Engineer: The target is a mycobacterial PknH-like extracellular domain-containing protein: MASEPGDNNDHWVNQAVVSFPSAAKASSFVETTAGKWKNCAGKTVTVTNKSKTYRWTFAQVVGSPPRITMLETQEGAEGWECQRAMSVANNVIVDINSCGYHITDQGGALVDKIHKETKY

The starting nanobody, numbered sequentially rather than by an antibody scheme, is: QVQLVESGGGLVQPGGSLRLSCAASGFTLSNYVTGWFRQDPGKEREFVAALSGSGDTTAYADSVKGRFTISRDNAKNTLYLQMNNPKPEDTAVYYCARGRPDSLFISPLDFDYWGQGTQVTVSS

Predicted starting complex, target first:
């Protein structure tokens, strides 16, 4: 999760593109991941880095394999949210965390764009 | 080969304390995000606590914050969960888990390896 909003931070993105030995293994990874994300749905987690403490609440998992997203909202941060998004195409997984104040589906849109524009 | 072996479970009275241990082999704890999950029969695994490889970042589920403490002994390559003031709803099988290689961010969404679990029962 992105740590906190800052004076100059309107948006934060972290991305990973991971290739697997086979499409079946990549698909299996997303299936397993969907289950892991569901374990956090509706729950609140407190993260402490040194002296700073943040509380994050997980929404429900949206969608199902091969494409899932999940919103996380930071308590008391005036609407700062992160959308985690993961999708598989063939043997490649794109994993995005997109944070900001007006998150709608920026993470999902980025996953889709990377798959569309990347030759596998 | 990566191995995580939990121990220290058992019966504890409400308000007492119990410390769980997780002996790791095949990797160095301080290079990974590591943590604890728990599971009641018939329910999904639930995140409990995590510790960054550097040790600078901790995360706790709201239900255990203030009562449980995660820690690590690097010389013994062992992760701990100190359970203070346990409640009957803390009854579960507790699993030690390894996440991603150490990073600036802890996410309960990113754990890949689990041990076999140790049962904790809090008497009612």
């Amino acid at each position: 999760m992105a740590s906190e909003p800052g004076d100059n931070n309107d948006h934060w993105v972290n991305q990973a593109v991971v290739s697997f030995p086979s499409a079946a293994k990549a698909s299996s990874f997303v299936e397993t991941t969907a289950g892991k994300w569901k374990n956090c749905a509706g729950k609140t987690v407190t993260v402490t880095n040194k002296s700073k403490t943040y509380r994050w609440t997980f929404a429900q998992v949206v969608g199902s394999p091969p494409r899932i997203t999940m919103l996380e909202t930071q308590e008391g941060a005036e609407g700062w949210e992160c959308q985690r998004a993961m999708s598989v195409a063939n043997n490649v997984i794109v994993d995005i965390n997109s944070c900001g104040y007006h998150i709608t589906d920026q993470g999902g849109a980025l996953v889709d764009k990377i798959h569309k524009e990347t030759k596998y | 080969q990566v191995q995580l072996v939990e121990s220290g479970g058992g019966l504890v009275q409400p308000g007492g304390s119990l410390r769980l241990s997780c002996a790791a082999s095949g990797f160095t704890l301080s290079n990974y995000v590591t943590g604890w999950f728990r599971q009641d029969p018939g329910k999904e695994r639930e995140f409990v606590a995590a510790l960054s490889g550097s040790g600078d970042t901790t995360a706790y589920a709201d239900s255990v914050k203030g009562r449980f403490t995660i820690s690590r002994d690097n010389a013994k390559n062992t992760l701990y969960l100190q359970m203070n003031n346990p409640k009957p709803e803390d009854t579960a099988v507790y699993y030690c888990a390894r996440g991603r290689p150490d990073s600036l961010f802890i996410s309960p969404l990113d754990f890949d390896y689990w041990g076999q679990g140790t049962q904790v029962t809090v008497s009612s």

What does the site look like?

Analyst: The binder's CDR2 and adjoining framework pair backbone to backbone with the target strand from Thr44 to Lys50. CDR3 meets the target helix bearing Lys36, Trp37 and Cys40, and a neighbouring sheet. All structures and binding effects here are computed predictions, not measurements.

Engineer: In CDR2, Ala59 rests against target Val47. Is binding enhanced by the A59T variant?

Analyst: No, predicted binding is greatly diminished, and no reliable pose emerges. Branched threonine may crowd the paired strands.

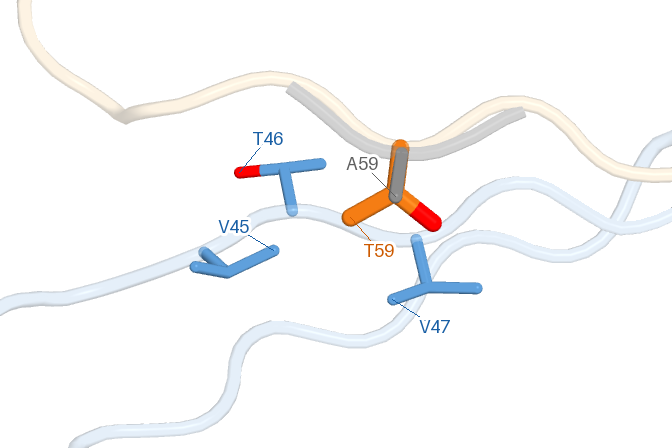
A59T overlaid on the earlier pose near target Val45, Thr46 and Val47, with the old side chain gray, the new orange and target residues blue. These views use one predicted model apiece and draw its polar contacts as dashes; the text counts only contacts that most of the models share.

Engineer: In CDR3, Ser107 only grazes target Arg84. Does S107A hurt binding?

Analyst: Yes, it badly hurts predicted binding and leaves the pose uncertain. That slight contact doesn't explain so large a loss.

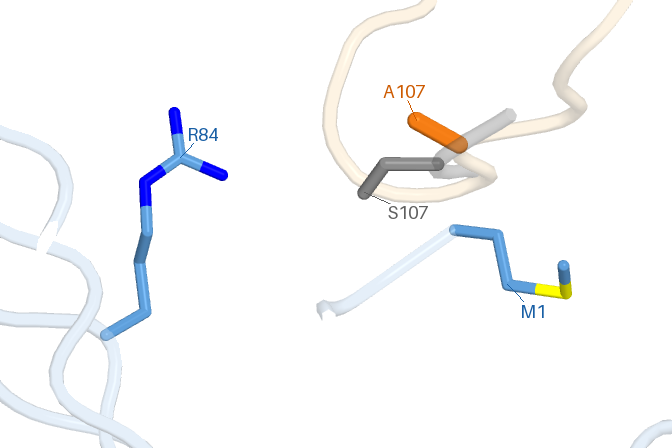
S107A near target Met1 and Arg84.

Engineer: CDR3's Asp102 has no lasting target contact. The D102N variant and the starting design bind about equally: true or false?

Analyst: True, as modelled. Asn102 finds no partner either, which may be why its charge matters little here. Binder Phe105 loses contact with target Met1.

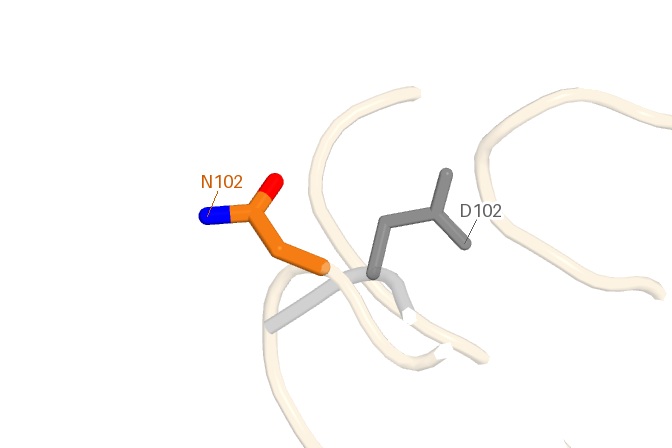
D102N, with no target residue close enough to draw.

Engineer: CDR3's Phe105 lies against target Met1, Ala2 and Trp12. Does F105Y enhance binding?

Analyst: No, predicted binding is essentially unaltered. Tyr105 instead hydrogen-bonds to target Glu72, perhaps offsetting the lost packing.

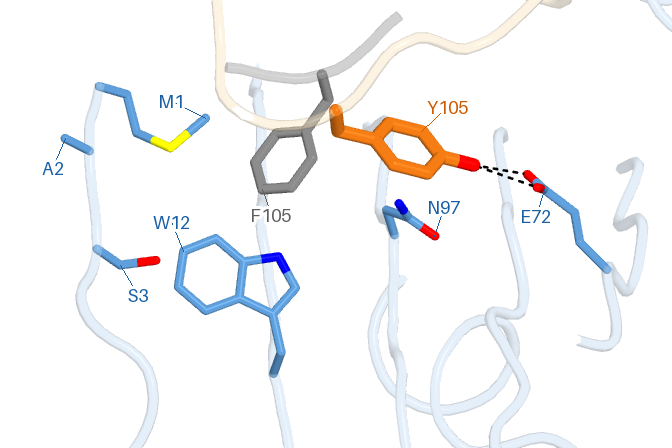
F105Y near target Met1, Trp12 and Glu72.

Engineer: CDR3's Leu109 nestles among target Trp37, Cys40, Phe58 and Met70. Does L109F hurt?

Analyst: Yes, computed binding falls sharply, with no dependable pose. This hydrophobic pocket may fit leucine but not a rigid ring.

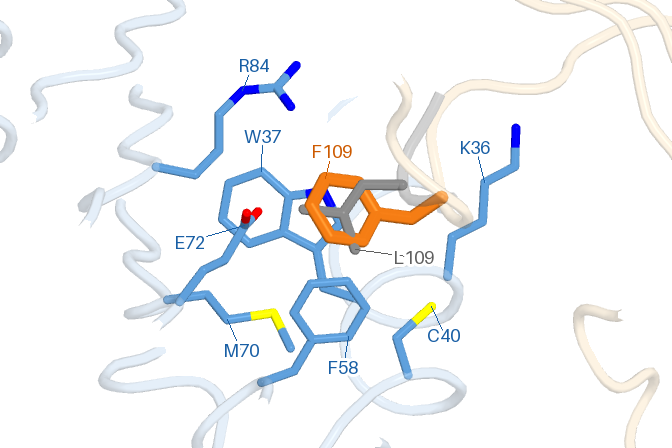
L109F near target Trp37, Cys40, Phe58 and Met70.

Engineer: F105H replaces the ring touching target Met1, Ala2 and Trp12. Binding stays about equal: true or false?

Analyst: True, in the prediction. His105 merely brushes target Asn97, suggesting that the original packing contributes little in this design.

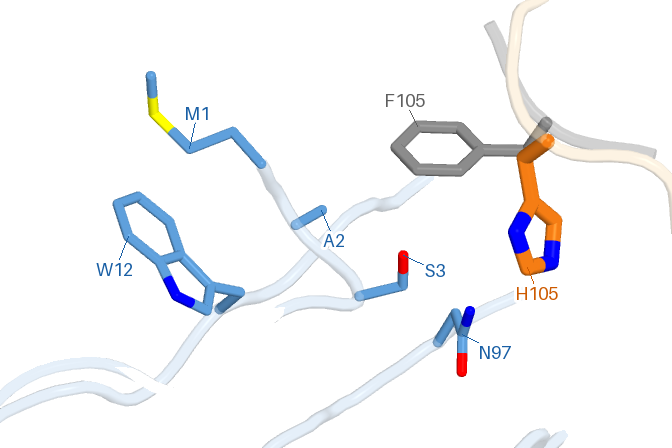
F105H near target Met1, Trp12 and Asn97.

Engineer: S103D, S107L and D112W come together in CDR3. Ser103 has no steady partner, Ser107 grazes target Arg84, and Asp112 forms a salt bridge with target Lys36. Is binding enhanced?

Analyst: Yes, predicted binding is enhanced, making this the best design so far. Leu107 contacts target Val45, Trp56 and Phe58, Trp112 meets target Phe29, Thr33 and Lys36, and Asp103 stays unengaged. Binder Ile106 gains target Val47, while Phe105 loses its earlier contacts. Covering more hydrophobic surface probably helps, but no single replacement can take the credit.

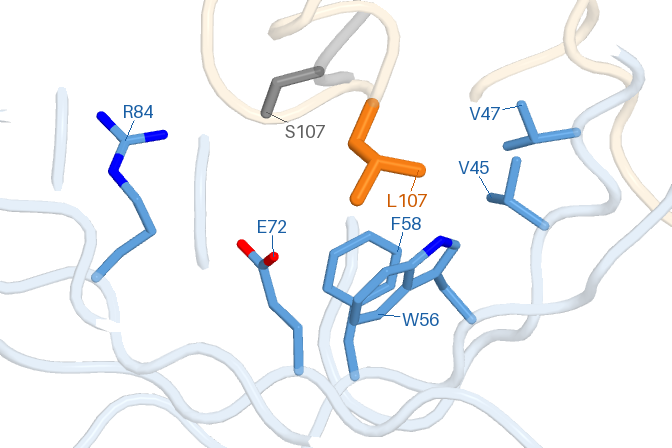
S107L near target Val45, Trp56 and Phe58.

Engineer: With those carried forward, CDR2's Thr57 hydrogen-bonds to target Asn49. Does T57E hurt?

Analyst: Yes, it hurts modelled binding. Glu57 keeps that bond and packs against the same asparagine, but the pose shifts. Binder Ile106, Pro108 and Trp112 lose target Val47, Cys40 and Lys36, respectively. Those losses may outweigh new contacts from binder Arg100 to target Asn14 and from Trp112 to target Val18.

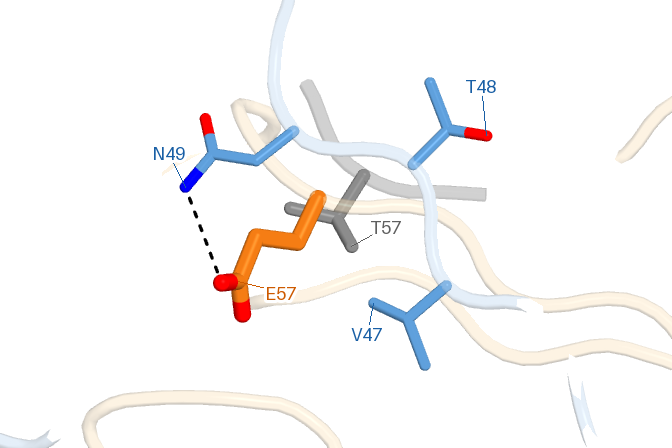
T57E near target Val47, Thr48 and Asn49.

Engineer: Binder Asp102 still lacks a steady contact. In this background, the D102N variant and the best design so far bind about equally: true or false?

Analyst: False; it is predicted to bind better and is kept. Asn102 makes a backbone hydrogen bond with target Asn14. Binder Arg100 engages target Asn14 and Ala16, and framework Glu44 reaches target Gly35, though Trp112 leaves target Lys36. The earlier replacements may have positioned the loop so that a previously neutral change helps.

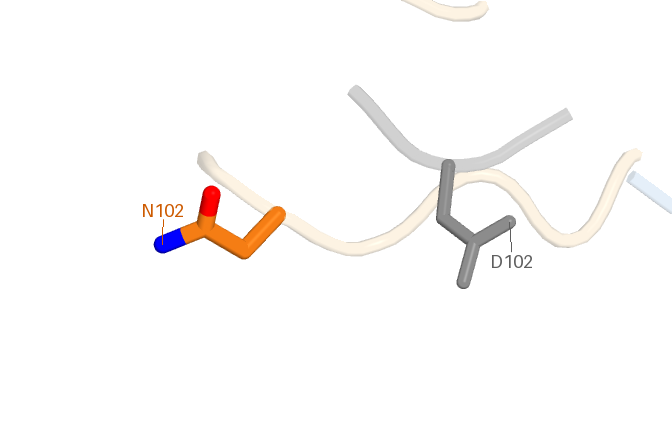
D102N, with the old binder overlaid on the new pose and no target residue close enough to draw.

Engineer: CDR3's Ile106 leans on target Val47. Is binding enhanced by I106L?

Analyst: No, computed binding is greatly diminished. Leu106 hardly reaches that valine, and binder Asp62 and Phe105 lose their packing against target Thr44 and Ser3, respectively. Isoleucine's branching near the backbone probably fits better.

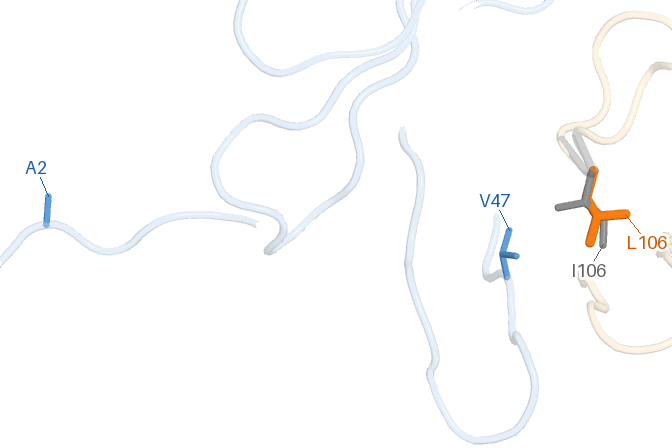
I106L near target Ala2 and Val47.

Engineer: Binder Trp112 now covers target Val18, Phe20, Phe29, Met86 and Asp95. Does W112Y hurt?

Analyst: Yes, severely in the prediction, which gives no trustworthy pose. Tyrosine may be too small and polar for this broad, mostly hydrophobic patch.

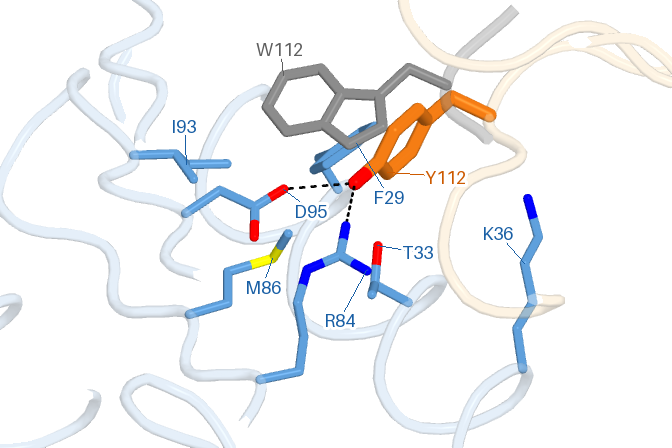
W112Y near target Phe29, Met86 and Asp95.

Engineer: Consider F105W, L109W and D110H together. Phe105 touches target Ala2, Ser3, Trp56, Cys82 and Asn97. Leu109 fills its pocket, with a backbone hydrogen bond to target Trp37. Asp110 forms a salt bridge with target Arg84, near target Asp95. Binding stays about equal: true or false?

Analyst: False; predicted binding is far worse. Trp105 contacts target Trp12, Trp56, Cys82 and Cys99, and His110 hydrogen-bonds to target Trp37, Arg84 and Asp95. Trp109 touches target Cys40, Val45 and Phe58 but loses Trp37 and Met70. It may be too bulky for the pocket, though the effects cannot be separated.

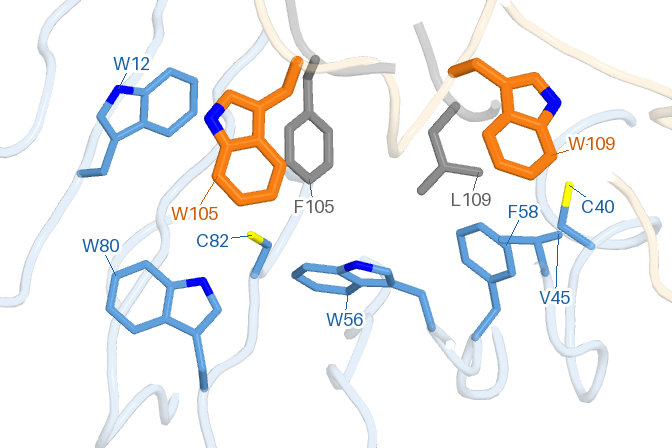
F105W and L109W near target Trp12, Cys40, Trp56 and Phe58.

Engineer: F105L alone removes the ring beside target Trp56 and Cys82. Is binding enhanced?

Analyst: No, modelled binding drops steeply. Leu105 touches only target Trp12 and Asn97, and binder Trp112 loses target Asp95. Position 105 tolerated other rings in the starting design, so a flat ring may be what matters, or the site may have become more demanding.

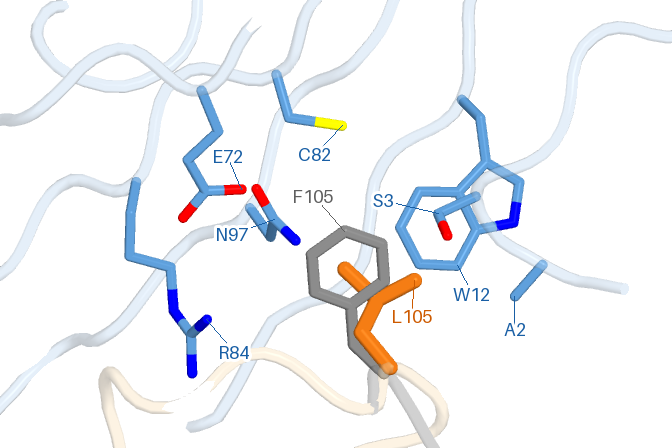
F105L near target Trp12, Cys82 and Asn97.

Engineer: Binder Leu107 sits against target Val45, Trp56, Phe58 and Glu72. Does L107M hurt?

Analyst: Yes, predicted binding suffers greatly. Met107 retains target Trp56 and Glu72 but loses Val45 and Phe58. Leucine's forked end probably spans this patch better.

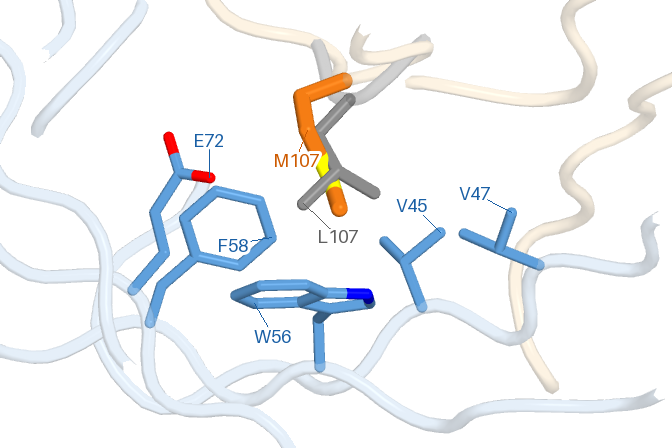
L107M near target Val45, Trp56, Phe58 and Glu72.

Engineer: Take T57D, P108R and L109S. Thr57 bonds to target Asn49, while Pro108 and Leu109 share target Cys40 and Phe58. Binding stays about equal: true or false?

Analyst: False; computed binding is far worse, with no settled pose. Polar side chains probably suit that hydrophobic pocket poorly, but no replacement is isolated.

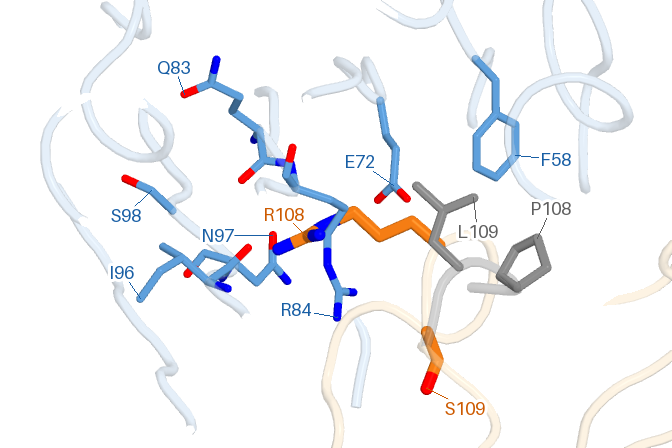
L109S and P108R overlaid on the earlier pose near target Phe58, Glu72 and Arg84.

Engineer: T57N, F105Q and W112M alter the residues facing target Asn49, Trp56 and Phe29, respectively. Is binding enhanced?

Analyst: No, it is predicted to be greatly diminished, and the pose is unresolved. Losing both aromatic side chains is a plausible cause, though the change at binder position 57 could contribute.

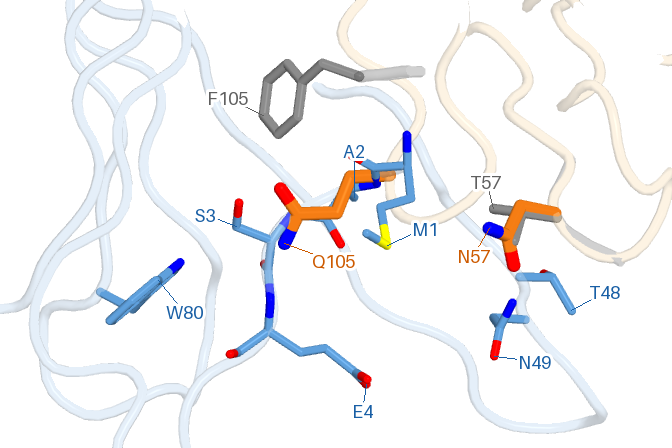
F105Q and T57N overlaid on the earlier pose near target Ala2, Ser3 and Asn49.

Engineer: Binder Asp110 pairs with target Arg84 but lies near the negatively charged target Asp95. Does D110A hurt?

Analyst: No, it helps predicted binding and is carried forward. Ala110 just skims target Arg84, while binder Trp112 gains packing against target Ile93 and a hydrogen bond to Asp95. Binder Asp62 loses its packing against target Thr44. Relieving repulsion and seating the tryptophan better may be worth more than the salt bridge.

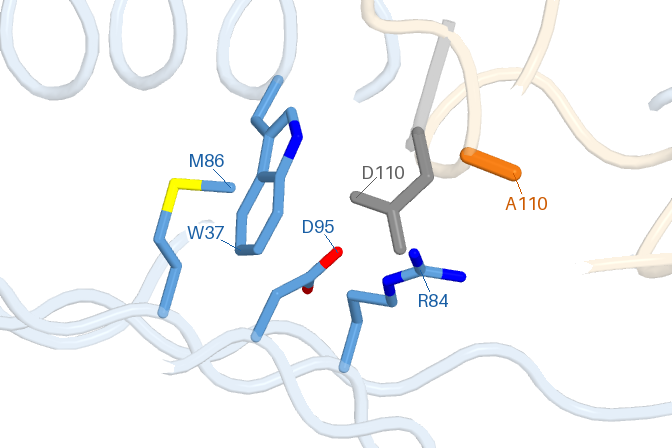
D110A near target Trp37, Arg84, Met86 and Asp95.

Engineer: N102D, D103S and W112D restore starting residues. Asn102 bonds to target Asn14, Asp103 now forms a salt bridge with target Arg84, and Trp112 covers its hydrophobic patch. Binding stays about equal: true or false?

Analyst: False; modelled binding is far worse, without a credible pose. Asp112 would bring negative charge to a greasy surface beside target Asp95, although the other reversions may also cost.

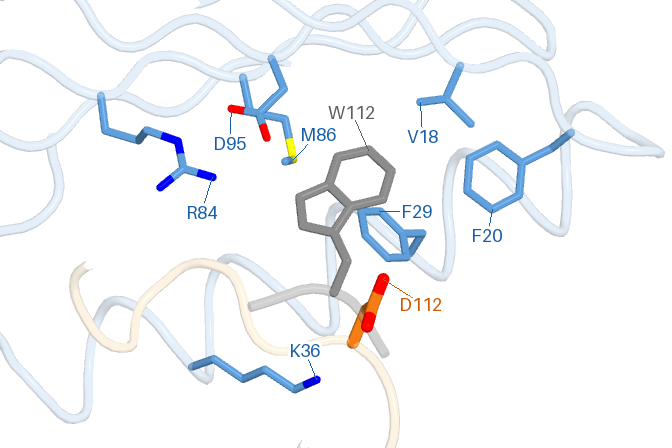
W112D near target Val18, Phe20, Phe29 and Asp95.

Engineer: Which design is best overall?

Analyst: The one carrying D102N, S103D, S107L, D110A and D112W, which has a confidently modelled interface and is predicted to bind far better than the start: QVQLVESGGGLVQPGGSLRLSCAASGFTLSNYVTGWFRQDPGKEREFVAALSGSGDTTAYADSVKGRFTISRDNAKNTLYLQMNNPKPEDTAVYYCARGRPNDLFILPLAFWYWGQGTQVTVSS

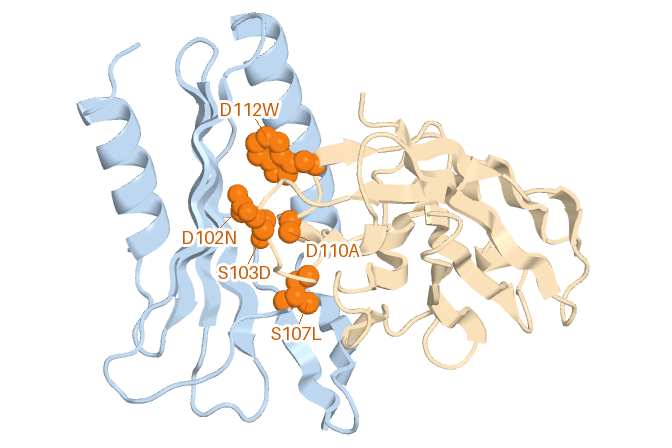
The final complex, with the target pale blue, the binder pale orange and side chains that differ from the start as orange spheres.

Engineer: What does this target want from a binder?

Analyst: The predictions favor backbone pairing along target Thr46 to Lys50, with threonine at binder position 57 and a small alanine at 59. In CDR3 they favor closely fitted hydrophobic side chains: Phe105 by target Trp56 and Cys82, Ile106 on target Val47, Leu107 and Pro108 over target Val45 and Phe58, Leu109 by target Trp37 and Met70, and Trp112 across the patch around target Phe29.

They also prefer uncharged Asn102 and Ala110 in this loop, leaving binder Arg100 and Asp103 to pair with target Asp95 and Arg84, respectively. They argue against glutamate at binder position 57, a large ring at 109 and a smaller side chain at 112. Even conservative replacements at 106 and 107 are predicted to be costly, so shape appears to matter as much as hydrophobicity.